Q: The target is a HEPN domain-containing protein from Thermoprotei: MGYEAWIKKALRYRDYAREDLINNRYDSAAFFAQQSVEFLLKGVLIKLTGSRPLTHSLSELLALLAKVLGVSVPEEAMRCAEALESHYIQARYPDARLNEYRKWEGEEAVKCMEALWEYVRQVAGGVA

The starting antibody Fv, numbered sequentially along its heavy (H:) and light (L:) chains, is: VH: QVQLVQSGAEVKKPGASVKVSCKAFGYTFTTYHIHWVRQAPGQGLEWVGWINPKTGVTNYAQKFQGRVTMTRDTSISTAYMELSRLRSDDTAVYYCARWDPDEDLALYFDYWGQGTMVTVSS VL: DIQMTQSPSSVSASVGDRVTIACRASQSIEKYLNWYQQRPGKAPQLLIYAASSLHSGVPSRFSGSGSGTDFTLTINSLQPEDFATYYCQQIMLDPFTFGGGTKLEIK

Folding the sequences together gives this model.
Amino acid sequence: MGYEAWIKKALRYRDYAREDLINNRYDSAAFFAQQSVEFLLKGVLIKLTGSRPLTHSLSELLALLAKVLGVSVPEEAMRCAEALESHYIQARYPDARLNEYRKWEGEEAVKCMEALWEYVRQVAGGVA
Amino acid sequence: QVQLVQSGAEVKKPGASVKVSCKAFGYTFTTYHIHWVRQAPGQGLEWVGWINPKTGVTNYAQKFQGRVTMTRDTSISTAYMELSRLRSDDTAVYYCARWDPDEDLALYFDYWGQGTMVTVSS
Amino acid sequence: DIQMTQSPSSVSASVGDRVTIACRASQSIEKYLNWYQQRPGKAPQLLIYAASSLHSGVPSRFSGSGSGTDFTLTINSLQPEDFATYYCQQIMLDPFTFGGGTKLEIK
Repeated sequence: MGYEAWIKKALRYRDYAREDLINNRYDSAAFFAQQSVEFLLKGVLIKLTGSRPLTHSLSELLALLAKVLGVSVPEEAMRCAEALESHYIQARYPDARLNEYRKWEGEEAVKCMEALWEYVRQVAGGVA
Repeated sequence: QVQLVQSGAEVKKPGASVKVSCKAFGYTFTTYHIHWVRQAPGQGLEWVGWINPKTGVTNYAQKFQGRVTMTRDTSISTAYMELSRLRSDDTAVYYCARWDPDEDLALYFDYWGQGTMVTVSS
Repeated sequence: DIQMTQSPSSVSASVGDRVTIACRASQSIEKYLNWYQQRPGKAPQLLIYAASSLHSGVPSRFSGSGSGTDFTLTINSLQPEDFATYYCQQIMLDPFTFGGGTKLEIK
């Protein structure tokens, strides 16, 4: 079981997030945006370190990747990781929040997904 | 001025190893990845992998996994690529190239070394 | 691995001509494609990144287009210094694969 499966699923979930946003499925877009980034970070960390991190926290995964590569995490990237990681619960479970996801929440989730993908590509040099 | 200067040409026999160096000038060595790309005579370019000089972390193309080792010496701003168990189809010019991990949209090799010819002949 | 197919493998052209070089990826690479120029005996030099963005100092007669799987490098009004080999490169997934090259020769 290699890192390739994690990257393949991360790419698929990114496509799902983009598609769901276009089709006004904001909760699903947010969920897949979070899952895409989680799987991307885990896949990259498996490739670079040989170990799969167990956390679902995007901010923790991002901090670990930055530590492994000796780079700093831009404030925007950390803000995006923190914003996205709540969607693991809130968009996954129907009783996790009282109100439906709004358009701006789906848009922000996909925007943050794209920013984190670009950051990872920049720092990891093509693992993703 | 940014410059990557590589070691000289090498002639090796099959089964041997070769270690190519790439010395960086004109920038902070530890802030950029060093990638290695090779080109067989009359052929195209083939990506080998990269090293992060700050941490020593490496990433190799699967084709070279188990035969390539990338290292660096930060005290002399030099990256190395060692290829073992050489065979004739490893005959190529080996280039080092710089990759900026911190520059937005800098997903390209901005500076290249001059290349090192490695000839593997029986 | 993502295969990159360049066509043609060589082309003969005259100074002043317009030349088009194609690059096709075996799967979508979005816009993660670079173009390099390599003169004989020299290292490659970046021309275009992100499919269509001109690198600093590259003449405006060079342009790139495309996304997904199909990409094009165009040289308008060919100059003597443009006779070289051109490579596309995908940088979406490792290994970062290059096209087989297109050799541009003077007619």

A: All structures and binding effects here are computed, and would need confirming by experiment.

Q: What verdict would you give L:aspartate 94 to serine for binding the target?

A: Very unfavourable; predicted binding drops sharply, so the starting design remains the baseline. In CDR-L3, L:Asp94 forms a salt bridge with target Lys47 and hydrogen bonds with Tyr3 and the Gly126 backbone. The candidate cannot be placed reliably, but a short, neutral serine presumably cannot replace that charge pairing.

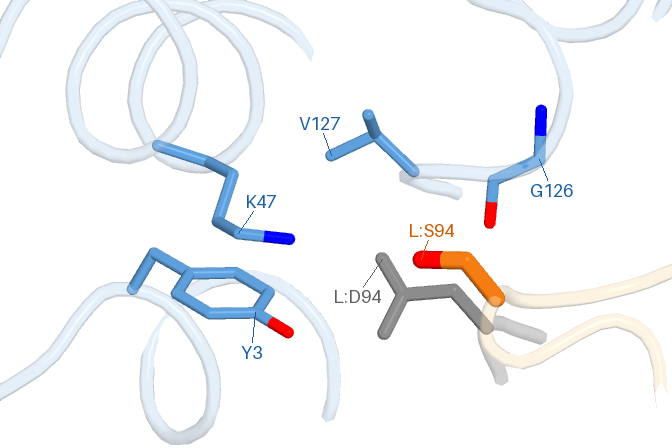
L:aspartate 94 to serine, overlaid on the earlier pose, with the old side chain gray, the new orange, and target Tyr3, Lys47, Gly126 and Val127 blue. Each close-up shows one of several predicted models, with close polar atoms joined by dashes; the text follows the consensus of the predictions, so the two can differ.

Q: Is L:methionine 92 to phenylalanine likely to make the binder stickier?

A: Yes, it is predicted to be stickier, and joins the baseline. In CDR-L3, L:Met92 only grazes the target, whereas L:Phe92 rests against target Arg121 and hydrogen-bonds to it through its own backbone. A flat ring suits arginine's broad side chain, which may outweigh the loss of L:Tyr32's bond to that residue.

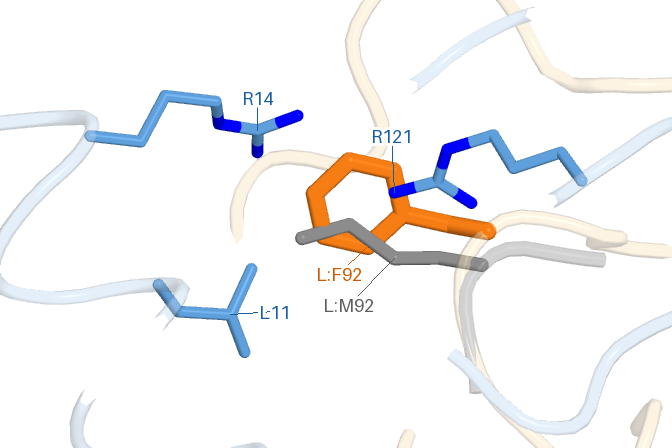
L:methionine 92 to phenylalanine, with target Leu11, Arg14 and Arg121.

Q: Might H:histidine 35 to glutamine make binding poorer?

A: Yes, far poorer binding is expected, and the mutation is dropped. H:His35 in CDR-H1 only brushes target Gly125, and the candidate has no dependable pose. The contacts do not explain such a loss; perhaps histidine supports neighbouring binder side chains.

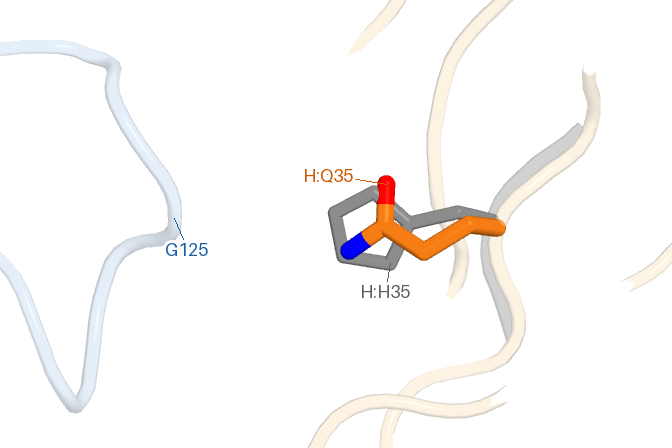
H:histidine 35 to glutamine, with target Gly125.

Q: What is your verdict on H:aspartate 102 to threonine?

A: Favourable; predicted binding goes up, and this becomes the baseline. Either side chain at this CDR-H3 position merely skims target Val71 and Gln122, so the contacts leave the gain unexplained.

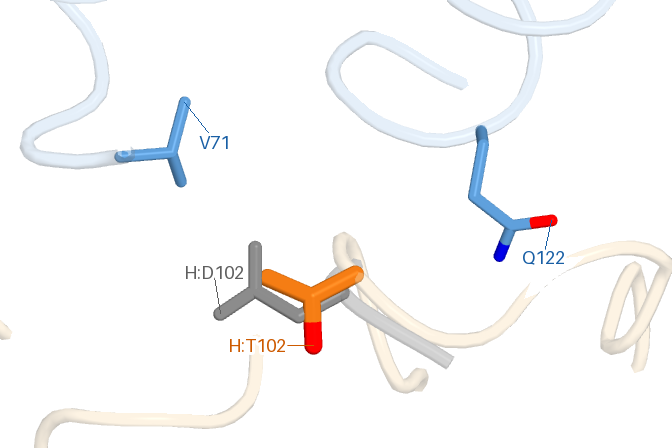
H:aspartate 102 to threonine, with target Val71 and Gln122.

Q: Is a candidate combining H:leucine 105 to threonine, H:leucine 107 to phenylalanine and L:phenylalanine 96 to methionine likely to be stickier?

A: No, it is predicted to be far less sticky, and the baseline stands. H:Phe107 adds target Glu118 to leucine's contacts with Arg121 and Gln122. However, H:Thr105 makes no lasting contact, and L:Met96 loosens the packing against target Gly125 and Gly126. H:Asp100 and H:Ala106 also lose their backbone bonds to target Gln122. No single mutation can be blamed.

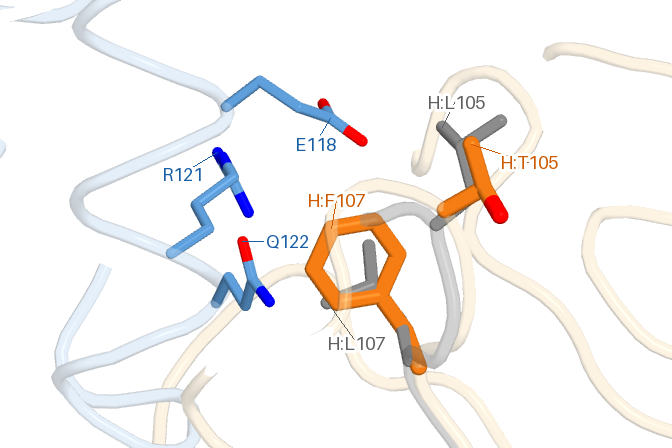
H:leucine 107 to phenylalanine and H:leucine 105 to threonine, with target Glu118, Arg121 and Gln122.

Q: Might L:phenylalanine 92 to tyrosine weaken binding?

A: No; predicted binding is similar, so phenylalanine stays. Both rings lie against target Leu11 and Arg121. Tyrosine adds a hydrogen bond to target Arg14, which may do little more than replace bonds to water.

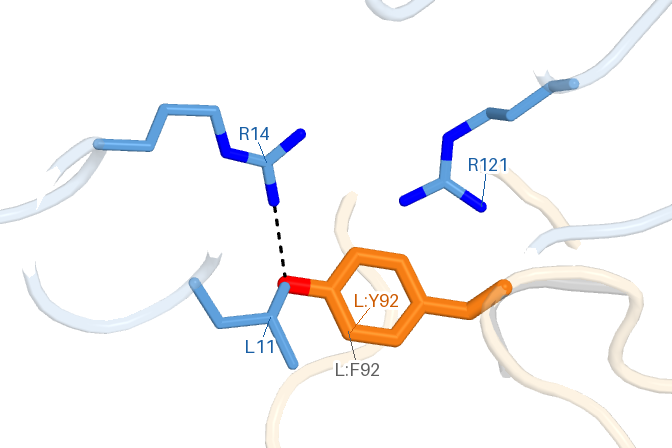
L:phenylalanine 92 to tyrosine, with target Leu11, Arg14 and Arg121.

Q: How would you judge H:glutamate 103 to lysine?

A: Unfavourable; computed binding goes down, leaving the baseline unchanged. This CDR-H3 charge reversal keeps its backbone bond to target Gln122, but H:Trp99 and H:Asp100 lose their bonds to that residue, and H:Trp50 loses packing with target Leu69. A new contact between L:Leu93 and target Ala128 apparently cannot compensate.

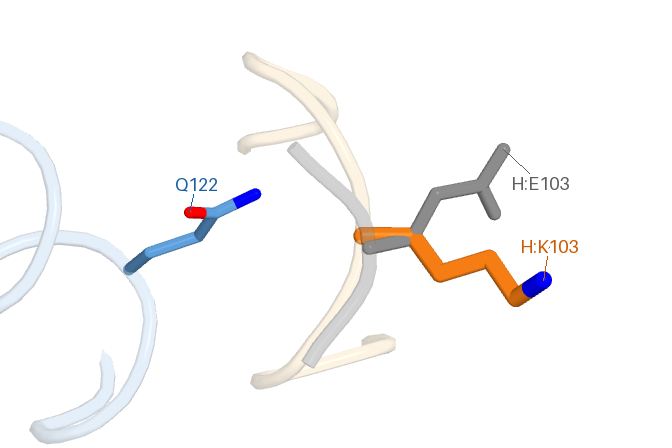
H:glutamate 103 to lysine, with target Gln122.

Q: Is H:leucine 105 to glycine likely to make the binder stickier?

A: No, predicted binding is about unchanged, and the baseline holds. H:Leu105 only grazes target Glu118 and Gln122, so its side chain seems dispensable. Glycine gains a backbone hydrogen bond to Gln122 without evident benefit.

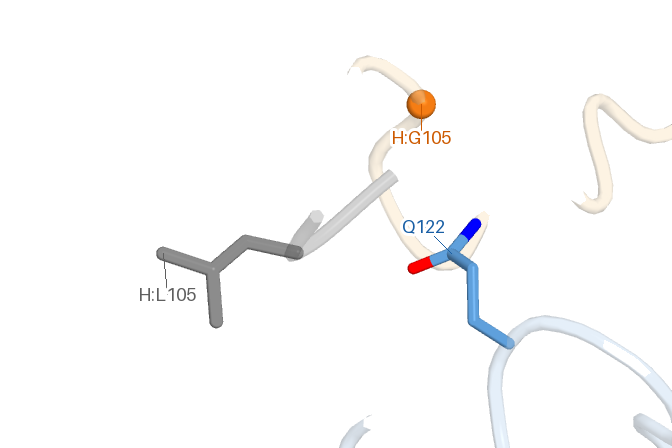
H:leucine 105 to glycine, with target Gln122 and the old binder overlaid on the new pose.

Q: Might the L:isoleucine 91 to glutamine candidate bind more poorly?

A: Yes, poorer binding is expected, so isoleucine stays. In CDR-L3, L:Ile91 lightly touches target Arg121; glutamine also brushes Gly125 and Gly126, while L:Leu93 gains contact with target Ala128. These contacts do not explain the decline, though a polar amide may fit the loop less well.

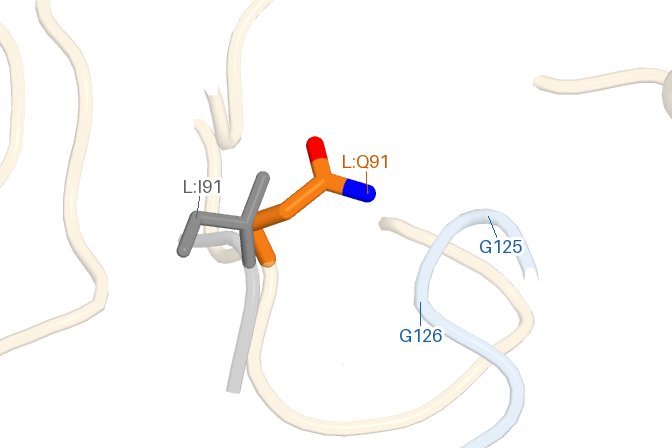
L:isoleucine 91 to glutamine, with target Gly125 and Gly126.

Q: What verdict does L:phenylalanine 96 to leucine get?

A: Neutral; predicted binding is flat, and phenylalanine is retained. This CDR-L3 ring covers target Gly125 and Gly126, which leucine scarcely reaches. A smaller hydrophobic side chain appears sufficient.

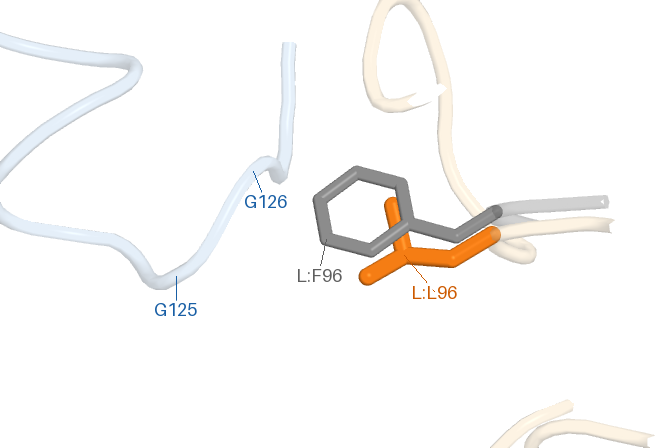
L:phenylalanine 96 to leucine, with target Gly125 and Gly126.

Q: Would H:leucine 105 to isoleucine make the binder stickier?

A: No, it is modelled as less sticky and is set aside. Leucine's faint contact with target Glu118 disappears, and neighbouring H:Ala106 loses its backbone bond to target Gln122. The candidate containing H:Thr105 loses that bond too, so branching close to the backbone may distort this loop.

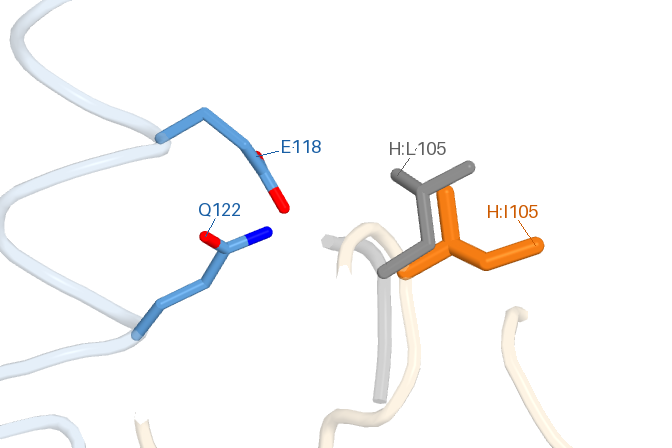
H:leucine 105 to isoleucine, with target Glu118 and Gln122.

Q: Might H:glutamate 103 to lysine, H:aspartate 104 to proline and H:leucine 105 to glycine together weaken binding?

A: No; better binding is predicted, and all three enter the baseline. H:Lys103 keeps the backbone bond to target Gln122, H:Gly105 adds another, and H:Pro104, like aspartate, hardly touches it. Lysine alone is predicted to hurt and glycine alone to be neutral, so rigid proline beside flexible glycine may favour a useful turn. Proline never appears alone, however, so the credit belongs to the combination.

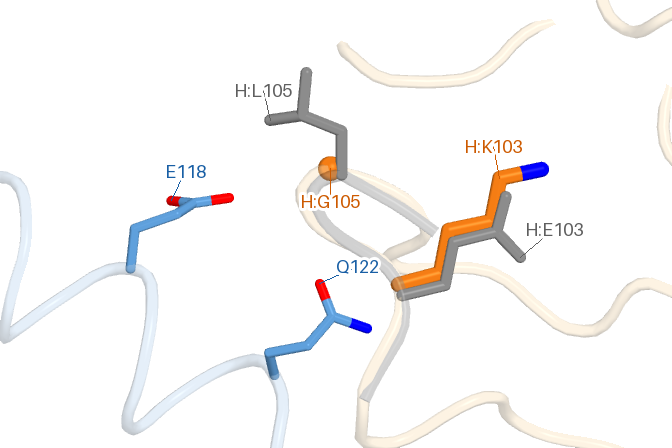
H:leucine 105 to glycine and H:glutamate 103 to lysine, with target Glu118 and Gln122.

Q: What is the verdict on L:leucine 93 to methionine?

A: Neutral; computed binding is level, so leucine remains. In CDR-L3, L:Leu93 sits against target Leu11, whereas methionine only skims Leu11 and Ala128. L:Tyr32 regains its hydrogen bond to target Arg121, possibly offsetting the looser fit.

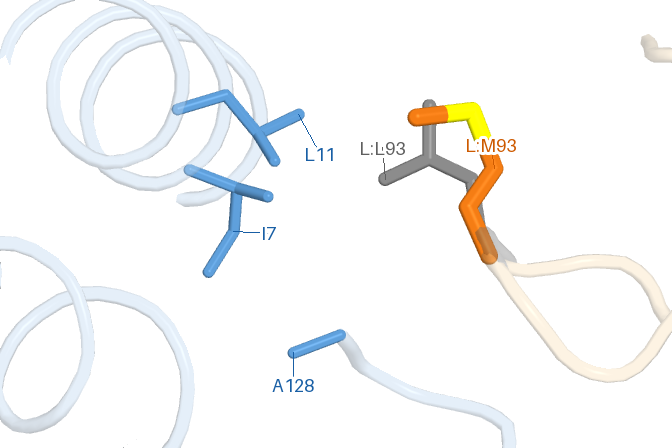
L:leucine 93 to methionine, with target Ile7, Leu11 and Ala128.

Q: Are H:histidine 33 to phenylalanine, H:proline 101 to arginine and L:phenylalanine 92 to leucine together likely to make it stickier?

A: No, it is expected to be much less sticky, and none is kept. In CDR-H1, H:Phe33 gains packing against target Val123, Ala124 and Gly125. But H:Arg101 gives up proline's fit against target Val123, and L:Leu92 loses the ring's packing against target Arg121. H:Trp99 and H:Ala106 lose their bonds to target Gln122, although backbone bonds form elsewhere. The mutations' separate effects cannot be told apart.

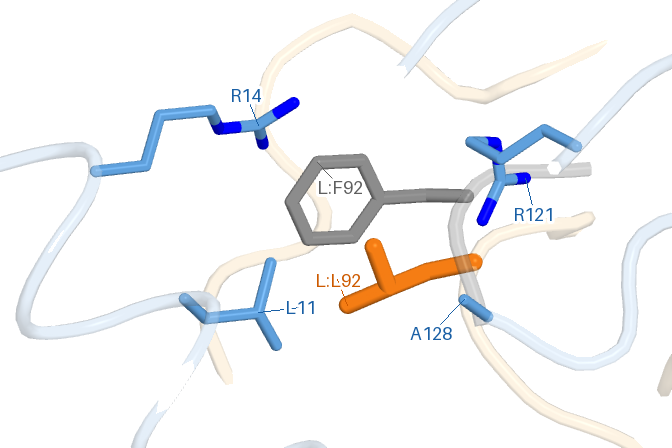
L:phenylalanine 92 to leucine, with target Leu11, Arg14, Arg121 and Ala128.

Q: Might H:asparagine 59 to isoleucine give poorer binding?

A: Yes, poorer binding is expected, so asparagine stays. In CDR-H2, H:Asn59 hydrogen-bonds to target Lys47 and the Gly126 backbone while touching Leu48 and Val127. Isoleucine lies against Lys47 and Leu48 but cannot make those bonds, a likely reason for the decline. Nearby, H:Trp50 and H:Val57 also lose some packing.

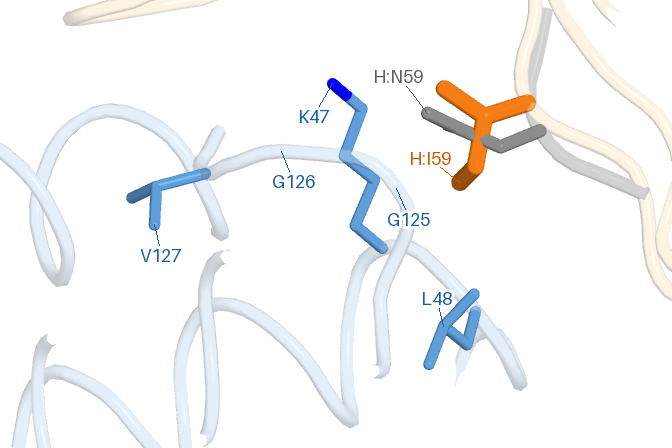
H:asparagine 59 to isoleucine, with target Lys47, Leu48, Gly126 and Val127.

Q: How would you judge H:leucine 107 to isoleucine?

A: Neutral; predicted binding is flat, and leucine is kept. Both isomers rest against target Arg121 and Gln122. Light-chain changes seem to cancel: L:Tyr32 and L:Ile91 gain bonds to target Arg121, while L:Phe92 and L:Phe96 lose some packing and L:Asp94 loses its salt bridge. That bridge may therefore be only part of the aspartate's value.

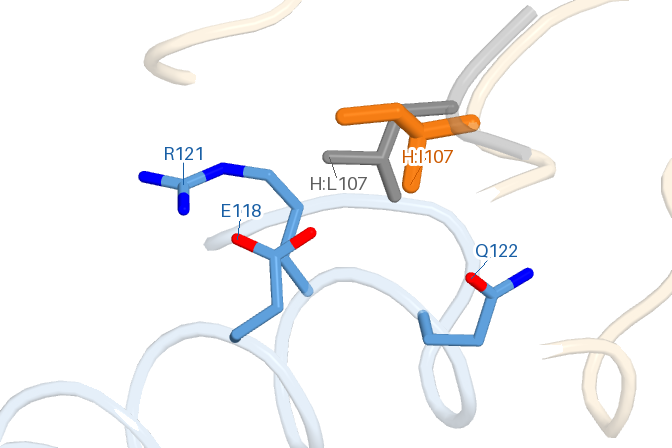
H:leucine 107 to isoleucine, with target Glu118, Arg121 and Gln122.

Q: Which candidate is best overall?

A: The one carrying L:Phe92, H:Thr102, H:Lys103, H:Pro104 and H:Gly105. It is predicted to bind far better than the start, with a confidently modelled interface. Its sequence is: VH: QVQLVQSGAEVKKPGASVKVSCKAFGYTFTTYHIHWVRQAPGQGLEWVGWINPKTGVTNYAQKFQGRVTMTRDTSISTAYMELSRLRSDDTAVYYCARWDPTKPGALYFDYWGQGTMVTVSS VL: DIQMTQSPSSVSASVGDRVTIACRASQSIEKYLNWYQQRPGKAPQLLIYAASSLHSGVPSRFSGSGSGTDFTLTINSLQPEDFATYYCQQIFLDPFTFGGGTKLEIK

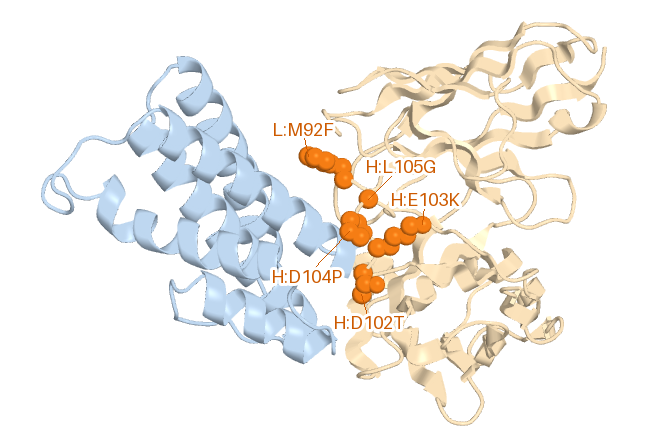
The whole final complex, with the target pale blue, the binder pale orange and side chains that differ from the start as orange spheres.

Q: What does this target want from a binder?

A: The predictions favour a CDR-H3 that surrounds target Gln122 with backbone hydrogen bonds, from H:Asp100, H:Lys103, H:Gly105 and H:Ala106, so loop shape seems important. They prefer threonine to aspartate at H:102, and an aromatic ring at L:92 against target Leu11 and Arg121. Around target Lys47, they favour the polar partners L:Asp94 and H:Asn59.

The modelled interface also uses H:Trp50 against target Leu48, Leu69 and Ala124, and L:Glu30 paired with target Arg14 and Arg18, though neither position is varied. Conservative hydrophobic swaps appear tolerated at L:93, L:96 and H:107.

The predictions argue against serine at L:94, isoleucine at H:59 or H:105, and lysine at H:103 without its accompanying loop mutations. They also disfavour glutamine in place of H:His35 or L:Ile91, even though both residues scarcely touch the target.